# Fitting a minibinder to an ArsR/SmtB transcription factor

One aspartate stands out on this binding site, a negative charge on a helix among leucines, threonines and a proline. It belongs to our target, an ArsR/SmtB family transcription factor from an unclassified Streptomyces, of which this sequence may be a single domain.

Target: MNALLGRTRAAALGLLTQQLTTTDIARELDISKSSASEHAKALRDARLIVTQCECKAVWHSCTPLGLDLLTGSS

Starting minibinder, 88 residues: SELERLEEEYEELVEEYEELLREAKRRGASKSLILLVRKVLKGVKMQLRITRRAMRRRASREEIDEIREYSEAFKRSLRKLRRQVAAA

Predicted starting complex, target first:
Amino acid sequence: MNALLGRTRAAALGLLTQQLTTTDIARELDISKSSASEHAKALRDARLIVTQCECKAVWHSCTPLGLDLLTGSS
Amino acid sequence: SELERLEEEYEELVEEYEELLREAKRRGASKSLILLVRKVLKGVKMQLRITRRAMRRRASREEIDEIREYSEAFKRSLRKLRRQVAAA
């Protein structure tokens, strides 16, 4: 998984088994909000996460595809 | 109802993932495997809360279908993680 996504982006995917904001991702990984946003965009473009507006916040979380990748497809 | 069935499925998944986490610790699975099981368990608990909220309000068909898709993904993940823990 790290070879496919890179270490930081793979770690972001692992956090997103729960629902987190971009700020949450940045805090958990100790990276900038702009870097967290870039990783989220890449994961979303690959359909590994979805981004939803709910309760006046913007949330990211794994799709079923992202979960399958996270837990191994071999 | 479908949501009631899904709630029961998620409750069982929580118990099964909690037992898997205990088993992984007992077998001395790697730190990364234990962390992965723990993260997936958090996801199952989140989906249980989402399901219960959907039961209390008028959830759309699309929302119910999404909840079902996630339950199936967690079942697939449970089988994969059980194999990894058994091999620890």

Every structure and effect described here came from computation, with no experiment behind it.

That aspartate, the target's D68, began in a salt bridge with the binder's R76 on helix 3. The same binder helix ran along the target from C62 to G72, while helix 2 met the target's G14, T17, Q18, Q19, L67 and L70. Each variant was compared with the parent sequence, the best design up to that point, and its mutations were kept only if it did better.

## 1. E66K

With E66K, predicted affinity stayed about the same. Neither glutamate nor lysine at this helix 3 position held a steady contact with the target, which probably explains why reversing the charge mattered so little.

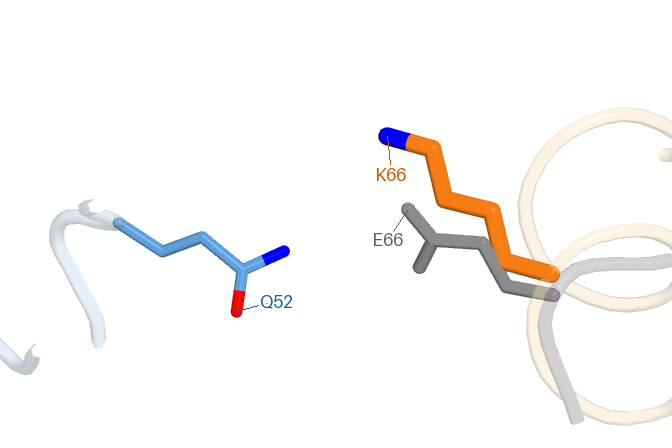
E66K near the target's Q52, with the old side chain in gray, the new one in orange and target residues in blue. These views use one predicted model apiece and draw its polar contacts as dashes; the text follows the consensus of the predictions, so the two can differ.

## 2. K39T

K39T was expected to be a much weaker binder. On helix 2, the lysine had rested against the target's G14 and made a backbone hydrogen bond to T17. With threonine, the complex could no longer be modelled reliably. Threonine is short and branches next to the backbone, so it may have fallen short of the target or suited the helix poorly.

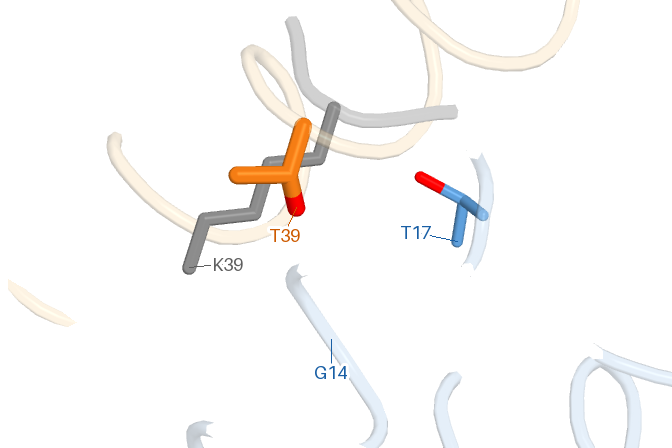
K39T beside the target's G14 and T17.

## 3. E66H

E66H left predicted affinity essentially unchanged. Histidine, like glutamate and lysine, found no lasting partner on the target. Binder position 66 appeared to lie outside the working interface.

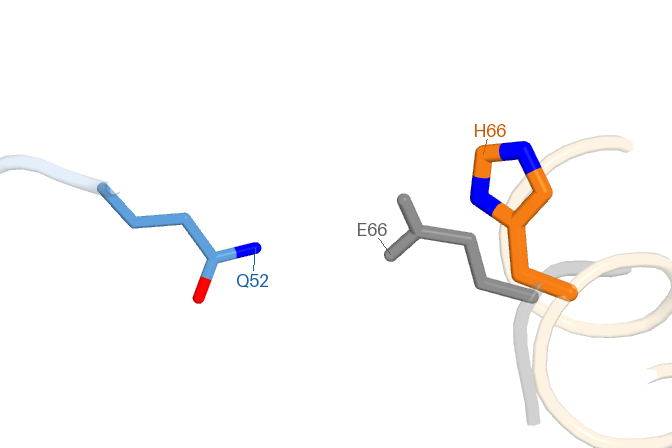
E66H near the target's Q52.

## 4. R53L and R57Y

R53L with R57Y decreased predicted affinity sharply. The binder's R53, on helix 2, had only grazed the target's E54, and R57, in a loop, had no steady contact. Yet the variant had no dependable docked structure. Those contacts did not explain so large a loss, and neither mutation was tested alone.

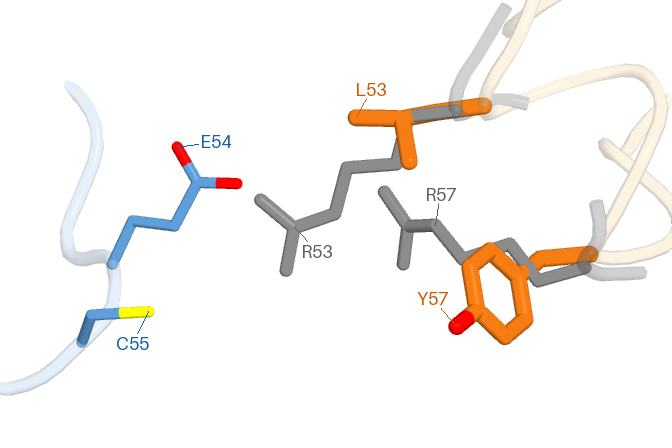
R53L and R57Y near the target's E54 and C55.

## 5. I50K

I50K increased predicted affinity and gave us a new parent sequence. The isoleucine on helix 2 had made no steady contact, whereas lysine just reached the target's Q19 and Q52. A long side chain with a charged tip plausibly suited this polar edge better. The new contacts were faint, however, and packing was lost between binder L36 and target L70, and between binder K80 and target G72, so the explanation remained tentative.

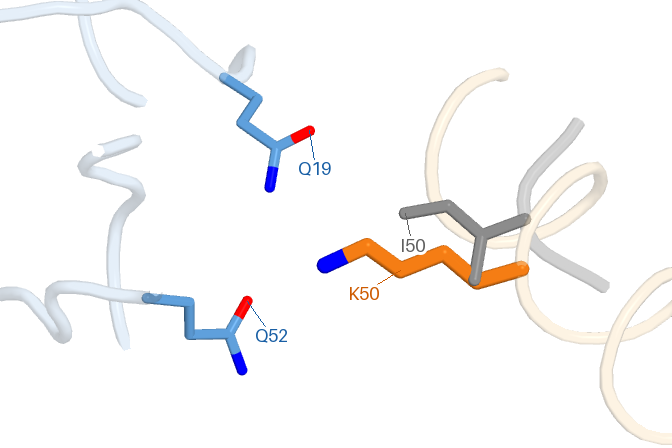
I50K beside the target's Q19 and Q52.

## 6. E69F

The E69F variant was expected to be a weaker binder. Glutamate on helix 3 had brushed the target's P64, and phenylalanine did no more. Aromatic rings can stack well on proline, but this one may simply have left a hydrophobic surface exposed.

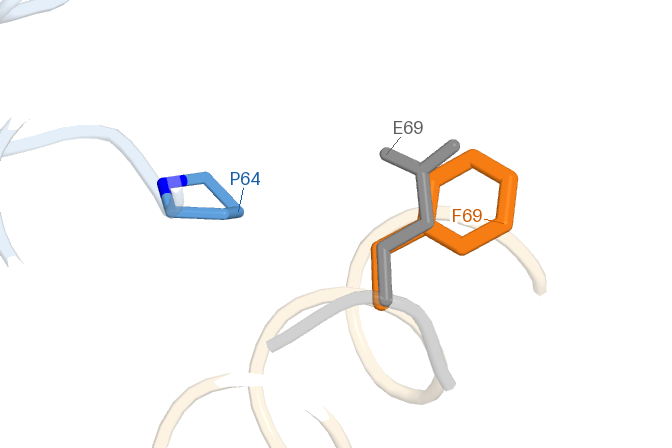
E69F beside the target's P64.

## 7. Y70V and R76M

Predicted affinity decreased steeply with Y70V and R76M, both on helix 3. The binder's Y70 had lain against the target's T63 and P64 and hydrogen bonded to the backbone of C62, while R76 had paired with D68. No convincing binding arrangement remained. Valine lacks the ring and hydroxyl, and methionine lacks the charge, so either mutation or both could have been responsible.

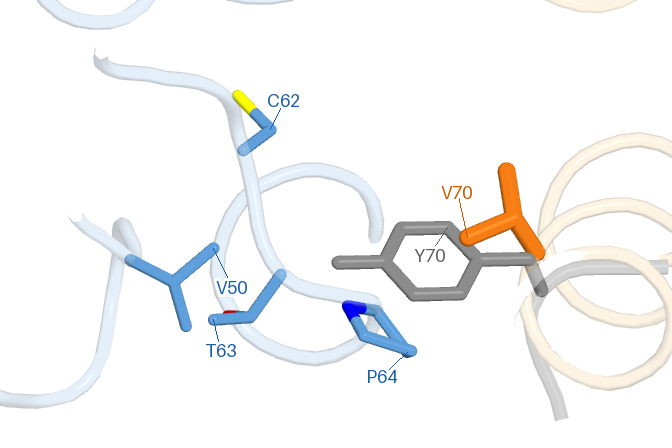
Y70V with the target's V50, C62, T63 and P64.

## 8. V40N and R76D

Combining V40N and R76D gave what was expected to be a far weaker binder. The valine on helix 2 had packed against the target's L67, and the arginine had formed the salt bridge with D68. The variant's placement became uncertain. A polar amide beside a leucine and an acid facing an acid are both unfavorable, though their effects could not be separated here.

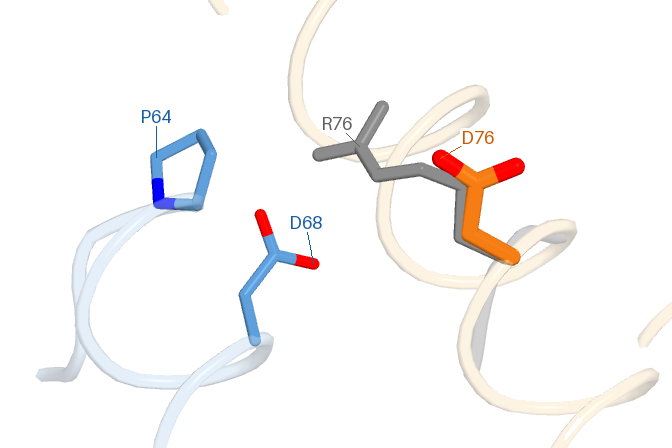
R76D, overlaid on the parent's binding position, with the target's P64 and D68.

## 9. V40M

V40M was expected to be a stronger binder, and it became the parent sequence. Methionine kept the valine's contact with the target's L67. The binder's Y70 now packed against L67 too, and K80 regained the target's G72. A longer, flexible hydrophobic side chain may have let the binder settle more snugly around that leucine.

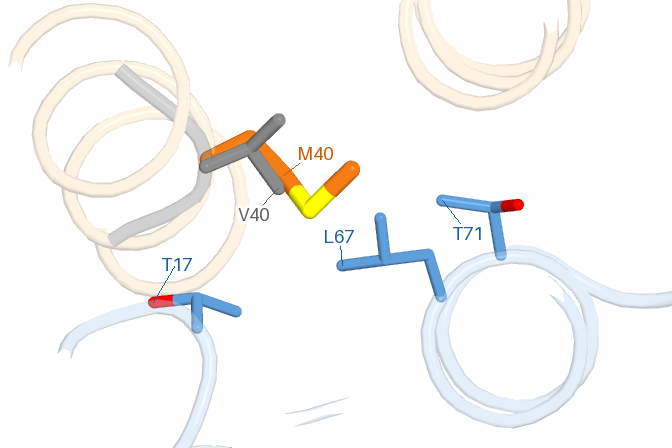
V40M among the target's T17, L67 and T71.

## 10. K42I

Predicted affinity hardly moved with K42I. On helix 2, isoleucine packed against the target's Q18, which lysine had only skimmed, but the binder's K39 stopped packing against the target's T17. The gain and loss may have cancelled.

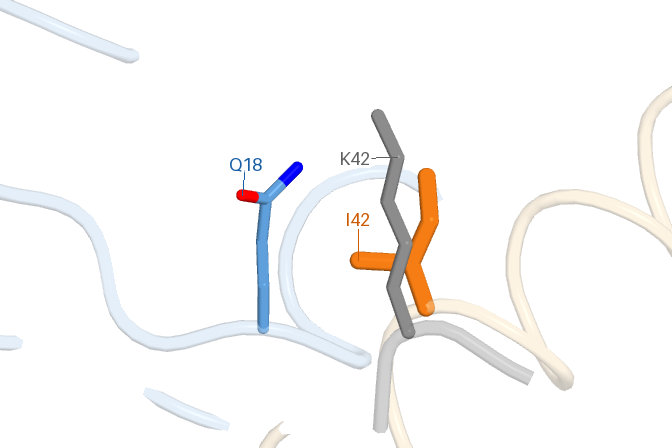
K42I beside the target's Q18.

## 11. K39Y and K80R

K39Y together with K80R left predicted affinity about level. Tyrosine kept the lysine's contacts with the target's G14 and T17, including the backbone hydrogen bond, and added L15. On helix 3, K80 had touched the target's T71, G72 and S73 and hydrogen bonded to the G72 backbone. Arginine kept only T71 of these, but formed a salt bridge with D68. The binder's M40 also reached T71. These exchanges brought no net benefit, and the parent sequence stayed.

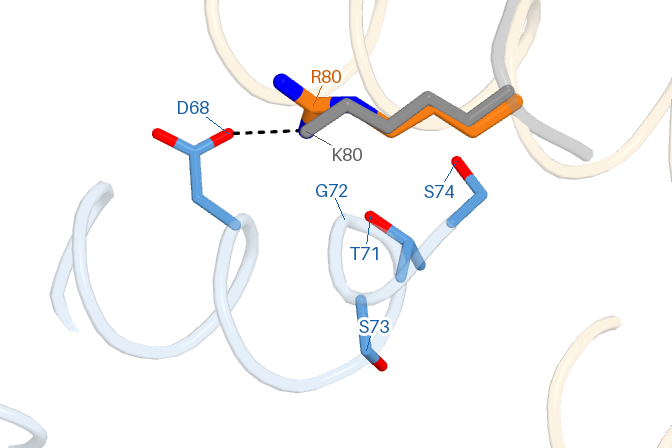
K80R with the target's D68, T71, G72, S73 and S74.

## 12. A73K

A73K caused a large decrease in predicted affinity. Alanine on helix 3 had sat against the target's P64 and L67. Lysine kept those contacts and made its own salt bridge with D68, and the binder's M40 gained the target's T71. But the binder's R76 lost its salt bridge, S77 lost its hydrogen bond to T71, and L81 no longer packed there. The lysine probably crowded a tight space and displaced R76. A new salt bridge can cost more than it brings.

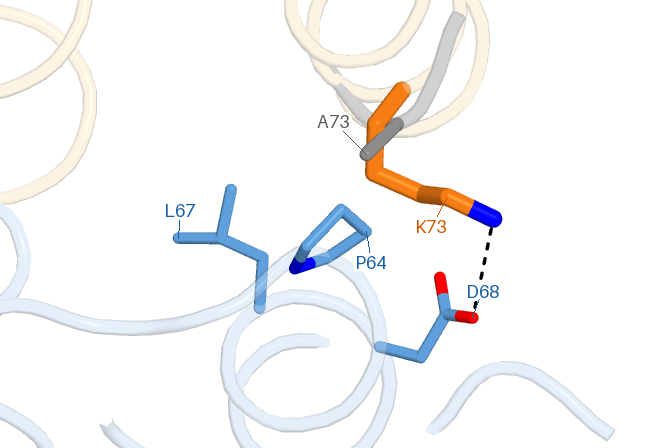
A73K against the target's P64, L67 and D68.

## 13. M46I and F74L

With M46I and F74L, the design was expected to be a weaker binder. Methionine on helix 2 had spanned the target's Q18 and Q19, whereas isoleucine reached only Q18. On helix 3, leucine still met the target's L67, as phenylalanine had. Shorter reach at one position or less bulk at the other could account for the loss.

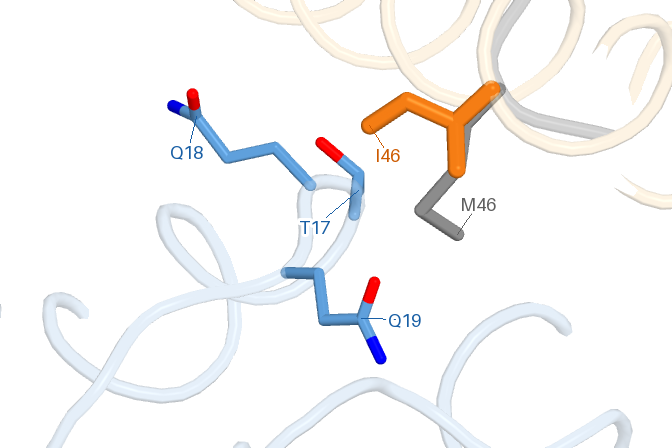
M46I beside the target's T17, Q18 and Q19.

## 14. K39L and K80R

K39L with K80R increased predicted affinity, and both entered the parent sequence. Leucine packed against the target's G14 and L15 where lysine had covered G14 and T17, and the backbone hydrogen bond to T17 survived. Arginine again gave up the target's G72 and S73 for a salt bridge with D68, this time also hydrogen bonding to T71. The binder's M40 extended its packing to T71.

This variant differed from variant 11 only at binder position 39, so leucine did better than tyrosine alongside R80. Perhaps it fitted the surface by the target's glycine more neatly than a large ring. What K80R contributed alone remained unknown.

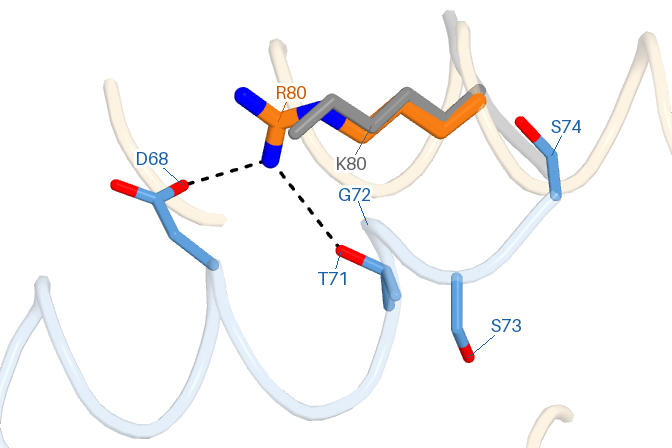
K80R with the target's D68 and T71 through S74.

## 15. I34V and E72R

I34V and E72R made no appreciable difference to predicted affinity. These positions, on helices 2 and 3 respectively, had no steady target contact before or after.

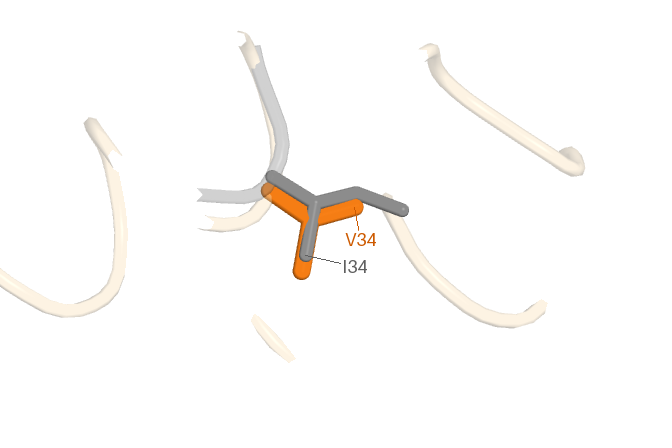
I34V, with no target residue close enough to be drawn.

## 16. G43A and R76E

The variant carrying G43A and R76E was expected to be a much weaker binder. Glycine on helix 2 had lightly touched the target's T17 and Q18, and R76 had paired with D68. The mutated binder could not be placed with confidence. Glutamate would be likely to repel D68, and alanine's methyl group might also have obstructed a close approach.

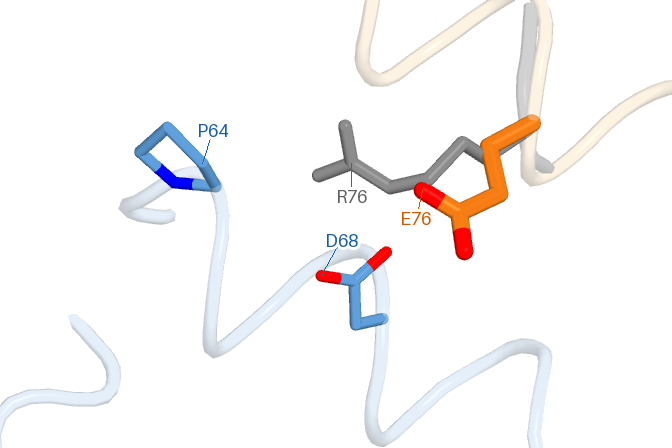
R76E, overlaid on the parent's binding position, with the target's P64 and D68.

## 17. L81Y

Predicted affinity decreased markedly with L81Y. Tyrosine on helix 3 touched the target's T71, as leucine had. Around it, however, the binder's L36 lost the target's L70, M40 lost T71, and R80 lost its salt bridge with D68. The larger ring probably wedged this end of the interface apart.

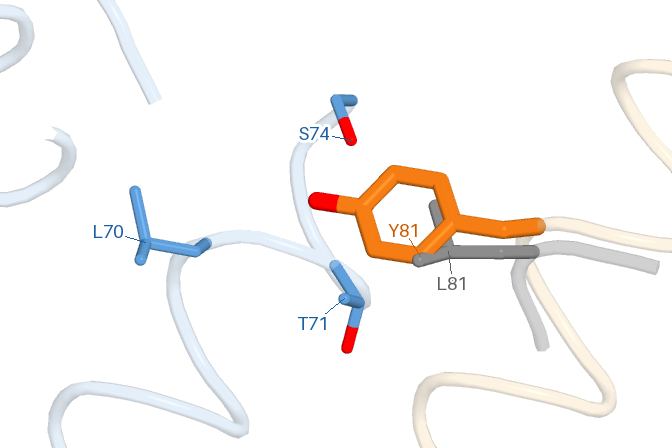
L81Y near the target's L70, T71 and S74.

## 18. Q84R

Q84R had little effect on predicted affinity. Glutamine on helix 3 had hydrogen bonded to the backbone of the target's T71 and rested on S74. Arginine only grazed those residues and L70, suggesting that this peripheral hydrogen bond was dispensable.

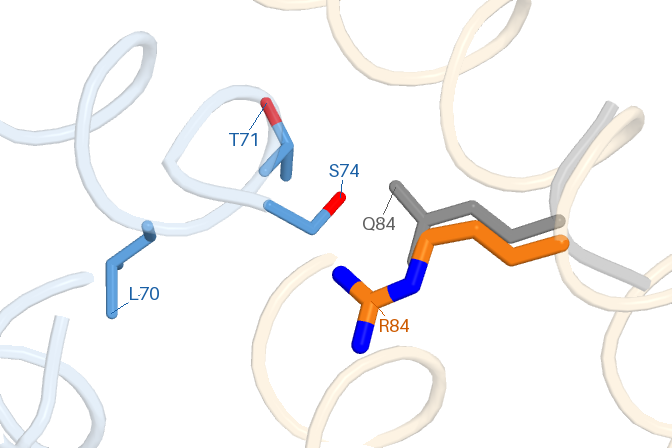
Q84R near the target's L70, T71 and S74.

## 19. E18R

After E18R, predicted affinity was much as before. Neither side chain at this position on binder helix 1 made a steady contact with the target.

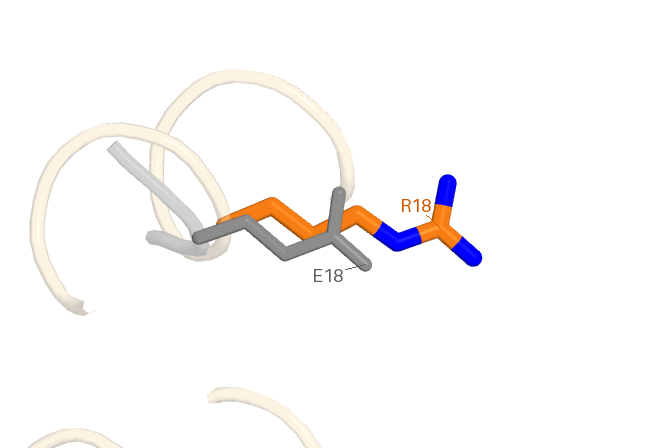
E18R, with no target residue near enough to be drawn.

## What this target wants from a binder

The best design was variant 14, carrying K39L, V40M, I50K and K80R. It had a confidently modelled interface and was expected to be a much stronger binder than the starting design.

Its sequence: SELERLEEEYEELVEEYEELLREAKRRGASKSLILLVRLMLKGVKMQLRKTRRAMRRRASREEIDEIREYSEAFKRSLRRLRRQVAAA

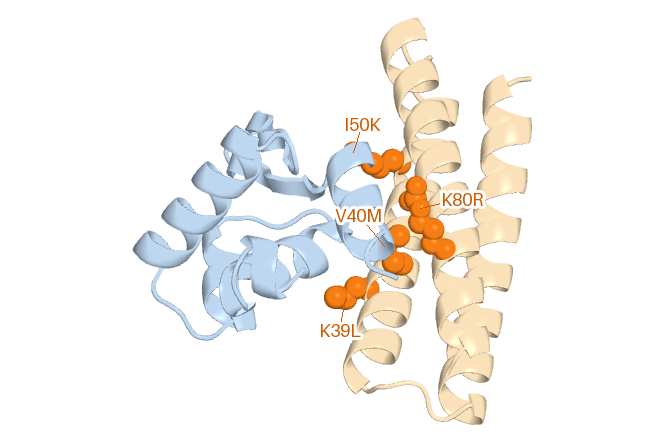
The whole final complex, with the target in pale blue, the binder in pale orange and the side chains that differ from the start as orange spheres.

The predictions favored hydrophobic side chains fitted to the available space. On binder helix 2, that meant leucine at 39 against the target's G14 and L15, and methionine at 40 against L67 and T71, with L36 covering the target's L70. On helix 3, they favored keeping a small alanine at 73 and leucine at 81. Binder Y70 and F74, which packed on the target's L67, and M46, which spanned Q18 and Q19, also looked worth retaining, although each was changed only in a pair.

Among polar contacts, the favored design faced the target's D68 with arginines at 76 and 80, hydrogen bonded to T71 through S77 and R80, and offered lysine at 50 to Q19 and Q52. Every variant lacking R76 fared much worse, though each also carried another mutation. Binder positions 18, 34, 42, 66, 72 and 84 tolerated the changes tried.

The predictions argued against acids facing the target's D68, extra bulk at binder positions 73 and 81, threonine at 39, phenylalanine at 69, and replacing R53 and R57 together with leucine and tyrosine. Above all, they favored new contacts that left the packing and salt bridges around the target's L67, D68 and T71 intact.